The target, a nuclear transport factor 2 family protein from Paenibacillus, has this sequence: MIEREQVIEKYFQSWIHKNNSILSQIFDPNIAYTECYGPEYHGLATITKWFDDWNTRGTVLVWTIKQFIHQGSMTAVEWYFKCEYESVLSLYII

The starting design is an 88-residue minibinder: MTIDELVRRELNRPNAEVRLAAATMRDPSGRRLLAVLIIVTPDADGEYAGVMILSDDPDELLAFVRERAGDEFAPFIDSLERMARRLR

Here is the predicted structure of the unmutated complex.
């Protein structure tokens, strides 16, 4: 419970502070990342490059947690997000 | 509010585009997690809302998402299934 909240909080803060050094604490070393109708990324190095590239075009201004809900094996976080970013289909919504 | 109620609310928001993403993550104790991110494009400029769901039971999260996602997300569900298999 607390550990999952910590992972989520670290992830949001990494974007707020543009801090790529903590991604290894958040993501599995053999990370797979995908989005619908988008590319699939593998490995921490690839994800870090994506993170850095996004941050050359945008800035995350706010990523706040509205609530956590813990049920069985699942933890959900409801959030609010604001950024300055040029529109791109892959990840501009984040 | 339950996770089911929150997710159904976000997936059924009128006049909103929904995007789904997934990743494998690790908690501070080293346990691997499957994460699904639901991103809703709201009616306000530059502001977004959404839900992230984490679980150490990837089959439970896969089933949860499969039951609620529309047919347009079939390729995403295939990817999520592959990720779940890697985690057990």

Binder strand 1 pairs with the target's backbone around A32 to C36, and strand 3 does so along target T75 to F81. Their side chains meet nonpolar and aromatic target residues, including I8, Y11, F27 and V77, while the binder's helices add further contacts. All structures and changes in binding here come from prediction, not experiment. Each variant makes substitutions in the reference, the best binder so far.

## Variant 1

What do A22→S + M52→L do in strands 1 and 3? They are predicted to be tolerated, and the starting design remains the reference. Both positions keep their backbone hydrogen bonds, to target T34 and V77 respectively. Leucine stays against V77 and trades target Y11 for I8, one hydrophobic contact for another.

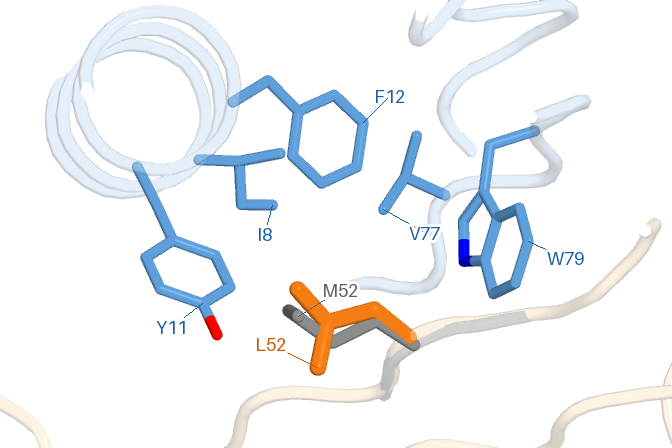
M52→L, with the old side chain gray, the new one orange, and target residues including I8, Y11 and V77 blue. In every panel, a dashed line is a polar contact in that particular model; the text goes by what most predictions agree on, which may be fewer bonds.

## Variant 2

How does T2→N + Y48→M fare? The pair is predicted to be harmless but brings no gain. In strand 3, methionine keeps tyrosine's backbone bond and packing with target F81 and also reaches target W79, suggesting that the ring is dispensable. Binder position 2 stays at the fringe.

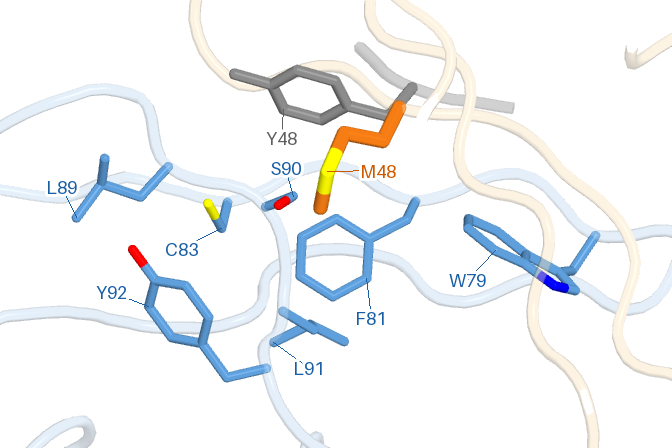
Y48→M beside target W79, F81 and L91.

## Variant 3

What happens with larger strand residues, T24→M + V51→F? Predicted binding is about the same. Methionine gives up threonine's side-chain hydrogen bond to target A32, but rests against target I31 and A32 and adds a backbone bond to D28. Binder position 51 only grazes the target with either residue.

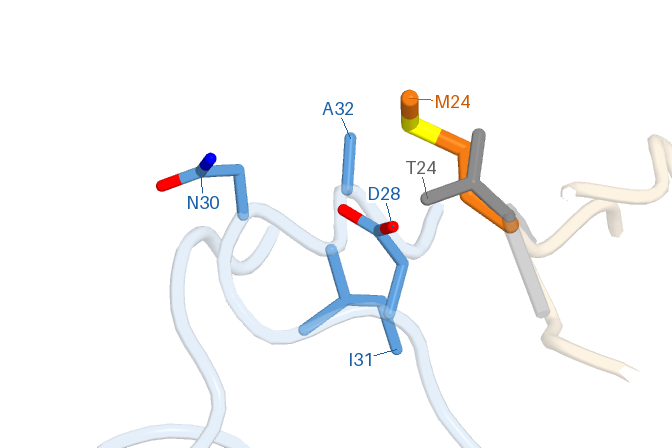
T24→M near target D28, I31 and A32.

## Variant 4

Does F73→L + S79→Y change the picture? This variant is predicted to bind about as well as the reference. The loop leucine largely loses touch with target C36, while tyrosine in helix 3 keeps target T34 and extends to E40. The effects may cancel, or both may be small.

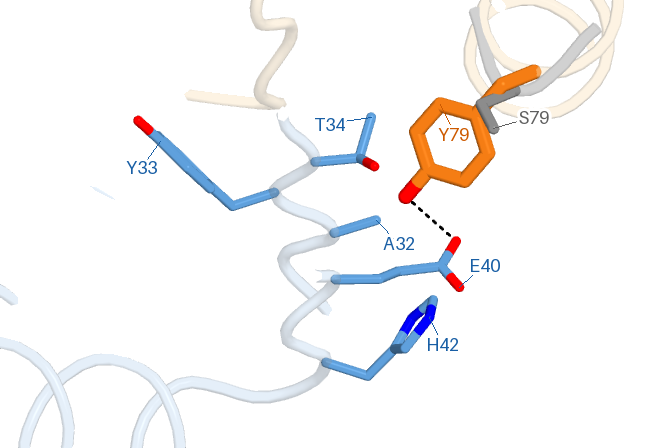
S79→Y with target T34, E40 and H42.

## Variant 5

What follows from M25→S + G50→K? Together they are predicted to impair binding. In strand 1, serine replaces methionine's packing against target Y11 and F27 with a hydrogen bond to the target's I26 backbone. Lysine in strand 3 preserves the backbone bond to target W79. Lost hydrophobic contact is a plausible cause, though the lysine may contribute.

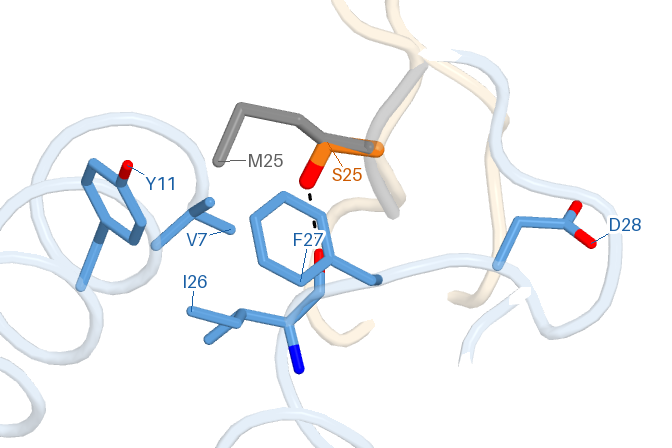
M25→S beside target Y11, I26 and F27.

## Variant 6

And M25→F + D45→P? This pair is predicted to improve binding and becomes the reference. Phenylalanine retains target Y11 and F27 and adds V7 and I26, so its broad ring seems to fill this nonpolar patch more fully. Binder loop position 45 has no lasting target contact before or after, although proline could help by stiffening the loop.

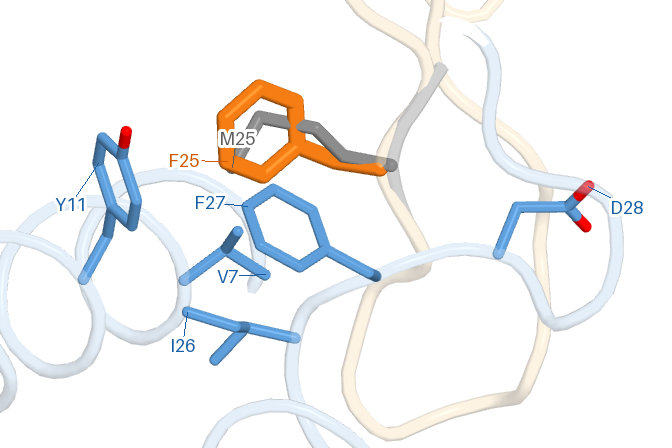
M25→F among target V7, Y11, I26 and F27.

## Variant 7

What does R9→E + M52→L do, with its charge reversal in helix 1? It is predicted to be tolerated, leaving the reference in place. Glutamate loses arginine's salt bridge to target E78, which suggests that the bridge contributes little. Leucine again exchanges target Y11 for I8.

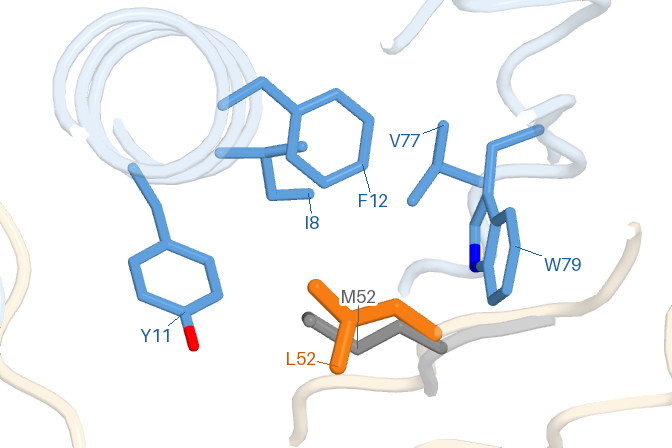
M52→L near target I8, Y11 and V77.

## Variant 8

How does the binder respond to V51→H + M83→A? It is predicted to bind worse. Alanine in helix 3 loses methionine's contact with target A32. Histidine, like valine, only brushes the target, but neighbouring binder M52 stops packing against target V77. Either substitution could be responsible.

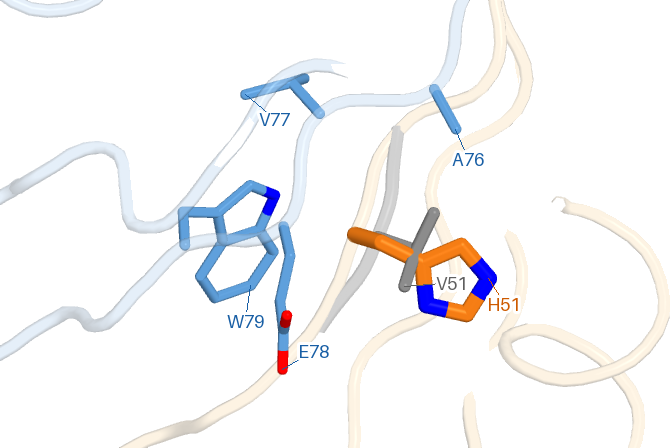
V51→H opposite target V77, E78 and W79.

## Variant 9

Where does R9→K + F25→S lead? The combination is predicted to be damaging. Lysine preserves the salt bridge to target E78, whereas serine scarcely reaches the patch that phenylalanine covered. Both variants with serine at 25 fare worse, pointing to a need for hydrophobic bulk there.

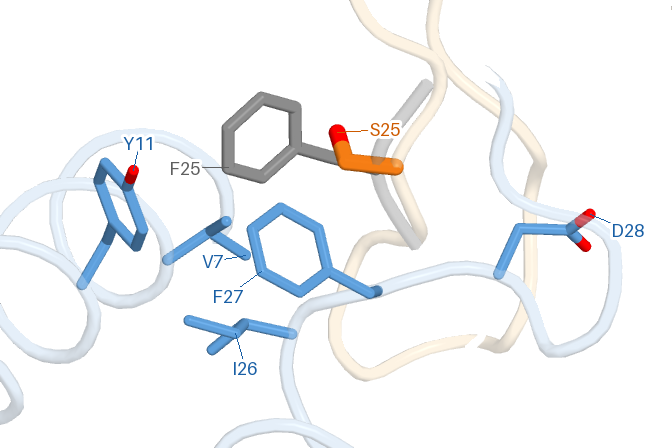
F25→S with target V7, Y11, I26 and F27.

## Variant 10

What about R19→E + L33→A, in strands 1 and 2? These are predicted to be harmless, without displacing the reference. The salt bridge from position 19 to target E35 disappears, as does leucine's faint contact with target R4. Water competes for charged groups, which may explain why the bridge seems expendable.

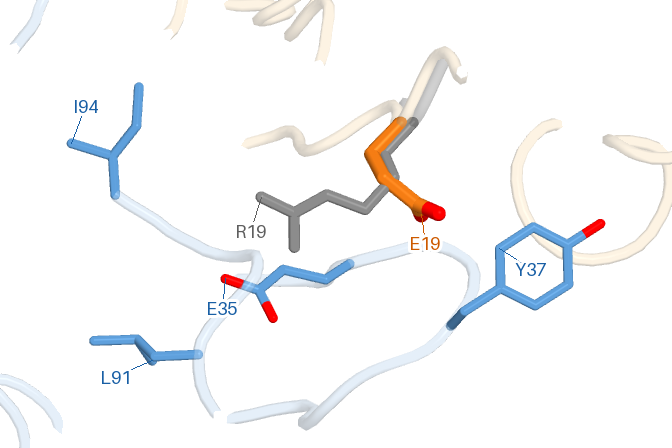
R19→E near target E35, Y37 and L91.

## Variant 11

Do the adjacent substitutions R19→M + L20→Y matter? Predicted binding hardly moves. Methionine trades the bridge to target E35 for packing against C36. Tyrosine keeps leucine's backbone bond to that same target cysteine, an interaction most side chains allow.

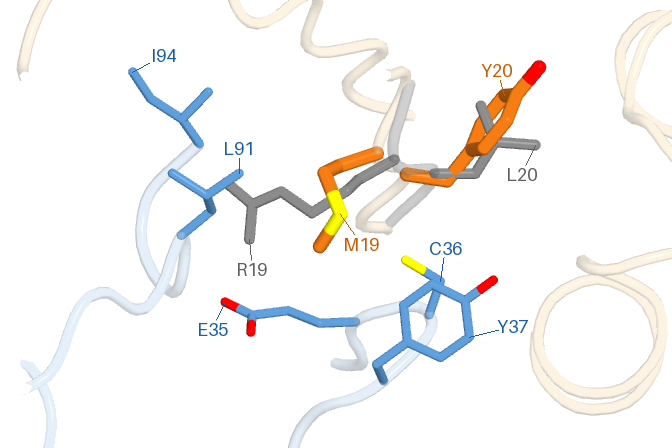
R19→M + L20→Y alongside target E35, C36 and Y37.

## Variant 12

What comes of I53→L + D56→N, in strand 3 and the following loop? The pair is predicted to be tolerated, with no advantage. Position 53 shifts its packing from target M74 to A76. Asparagine forms a hydrogen bond with target R4, which the aspartate only skims in the current reference.

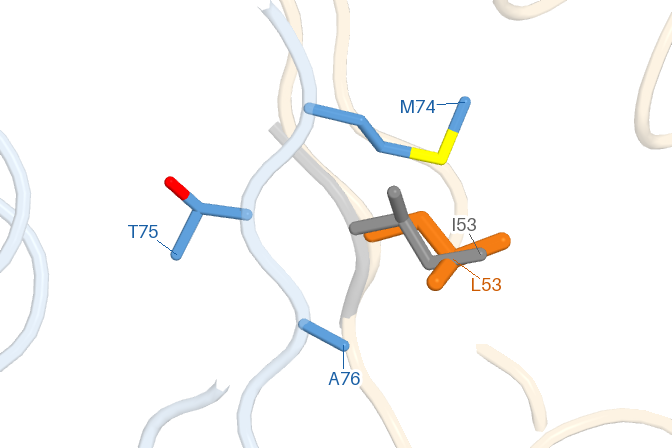
I53→L beside target M74, T75 and A76.

## Variant 13

How does D27→Y + M52→A compare? It is predicted to bind much like the reference. Tyrosine in strand 1 removes a negative charge near target E3 and lies against target E3, R4 and V7. Alanine loses packing with target Y11 and V77 but keeps its backbone bond. A gain at one site may mask a loss at the other.

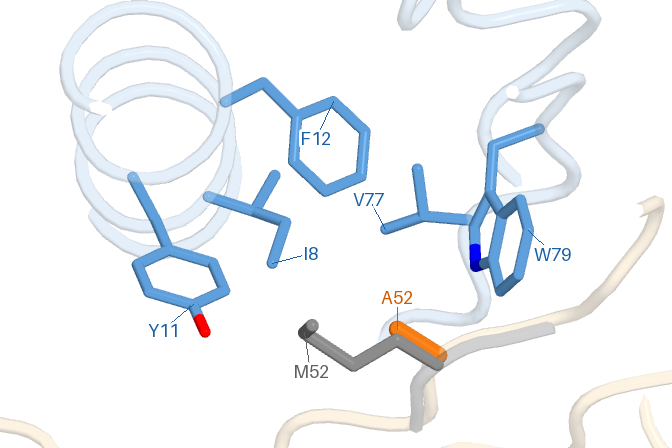
M52→A with target I8, Y11 and V77.

## Variant 14

What if M52→L + F73→L are combined? The predicted effect is neutral. As before, binder L52 meets target I8 and V77, and binder L73 has little contact with target C36. This again suggests that the phenylalanine ring at 73 is not essential.

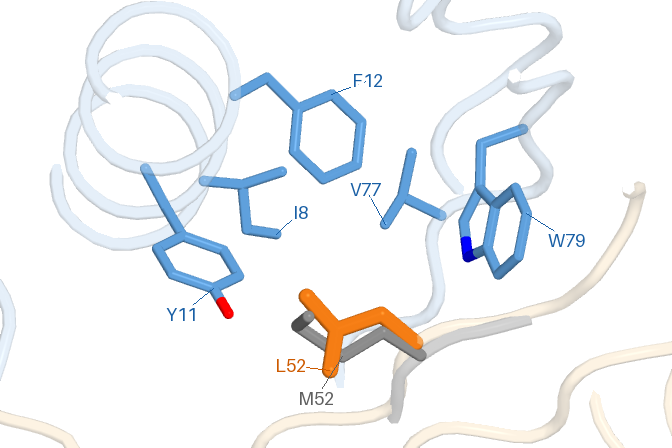
M52→L among target I8, Y11, V77 and W79.

## Variant 15

How does strand 1 take R19→K + A22→P? The pair is predicted to be harmful. Proline touches target Y33 but lacks the amide hydrogen used in strand pairing, and the backbone bond to target T34 vanishes, along with that between binder L20 and target C36. Lysine loses the bridge to target E35, but earlier variants tolerate that loss, making proline the likelier cause.

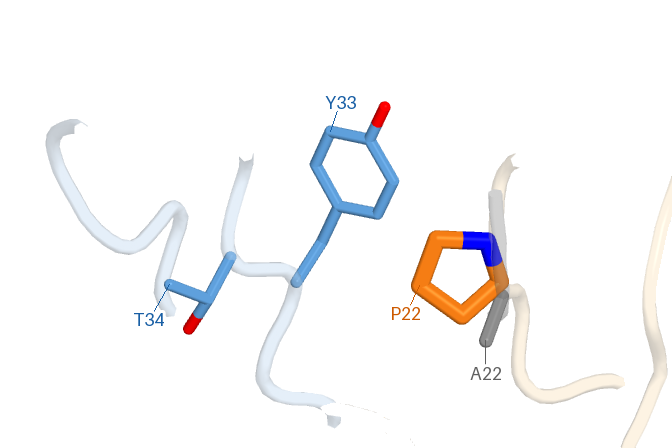
A22→P next to target Y33 and T34.

## Variant 16

What results from R26→K + M52→L? This combination is predicted to be advantageous and becomes the reference. In strand 1, lysine gives up arginine's salt bridge to target D28 and contact with P29. It instead bonds to the target's S24 backbone and lies along Q25 and F27, still pairing with I26. Leucine keeps target V77 but loses Y11. Since earlier variants carrying M52→L are neutral, the lysine's new fit may explain the gain, though it is never tested alone.

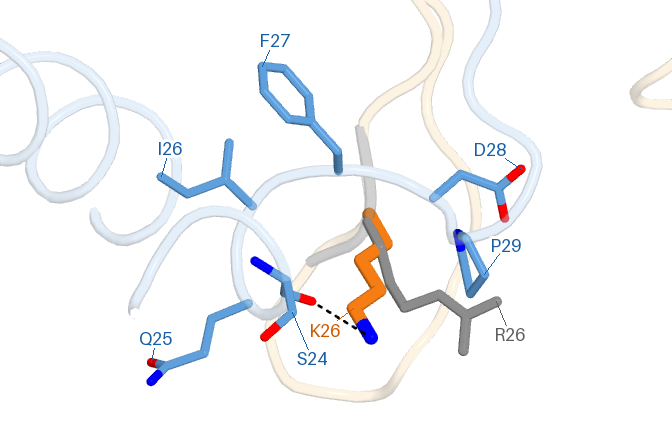
R26→K beside target S24, Q25, F27 and D28.

## Variant 17

What do S79→R + M83→Q bring to helix 3? They are predicted to be tolerated, and the reference stands. Arginine keeps contact with target T34 and adds hydrogen bonds to it and the E35 backbone. Glutamine stays against target A32 and bonds to its backbone. Meanwhile, binder R19 loses its bridge to target E35, and the extra bonds yield no net predicted benefit.

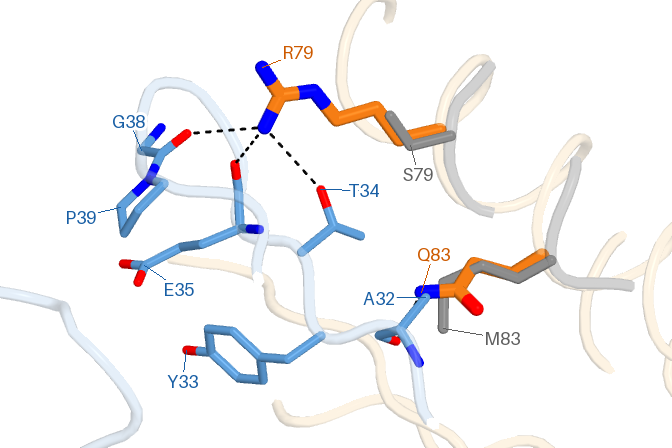
S79→R + M83→Q with target A32, T34 and E35.

## Variant 18

How does I3→L + A21→R turn out? It is predicted to impair binding. In helix 1, leucine loses isoleucine's packing with target I69 and A76 and the backbone bond to Q71. Arginine in strand 1 reaches target L91, Y92 and I93 and takes over the bridge to target E35 from binder R19. The helix losses may outweigh these additions, or arginine may be awkward to accommodate; the contacts do not settle which.

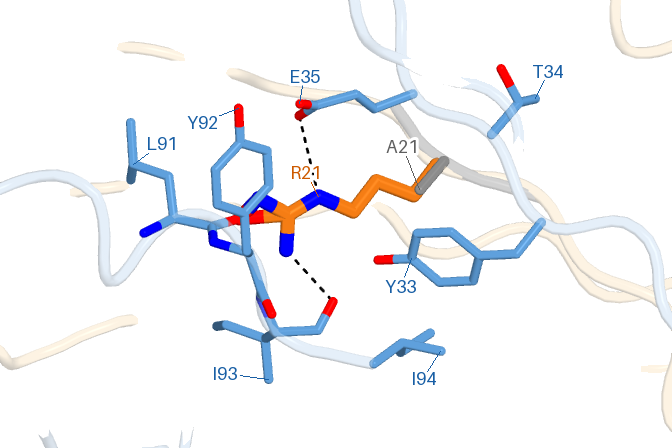
A21→R near target Y33, E35, Y92 and I93.

## What the target favors

The best design overall is variant 16, which carries M25→F + R26→K + D45→P + M52→L and is predicted to bind better than the start: MTIDELVRRELNRPNAEVRLAAATFKDPSGRRLLAVLIIVTPDAPGEYAGVLILSDDPDELLAFVRERAGDEFAPFIDSLERMARRLR

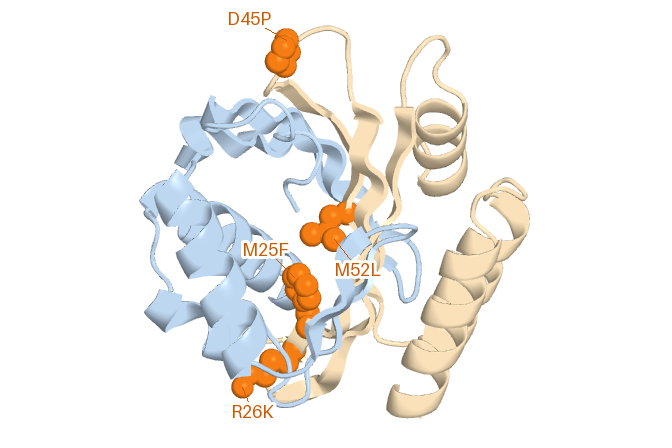
The final complex, with the target pale blue, the binder pale orange and side chains that differ from the start as orange spheres.

The predictions favor intact backbone pairing through binder positions 20, 22, 24 and 26 in strand 1 and 48, 50, 52 and 54 in strand 3. On that framework, they favor a large hydrophobic residue at 25, with phenylalanine facing target V7, Y11, I26 and F27, and lysine at 26. Each arrives with a partner substitution, so its individual credit is an inference. Position 52 accepts methionine or leucine, and the salt bridges from 9 and 19 appear optional.

The predictions argue against serine at 25 and proline at 22. More tentatively, they support keeping isoleucine at 3, alanine at 21, a nonpolar residue at 51 and a side chain at 83 long enough to reach target A32. Extra polar contacts alone are no assurance of better predicted binding.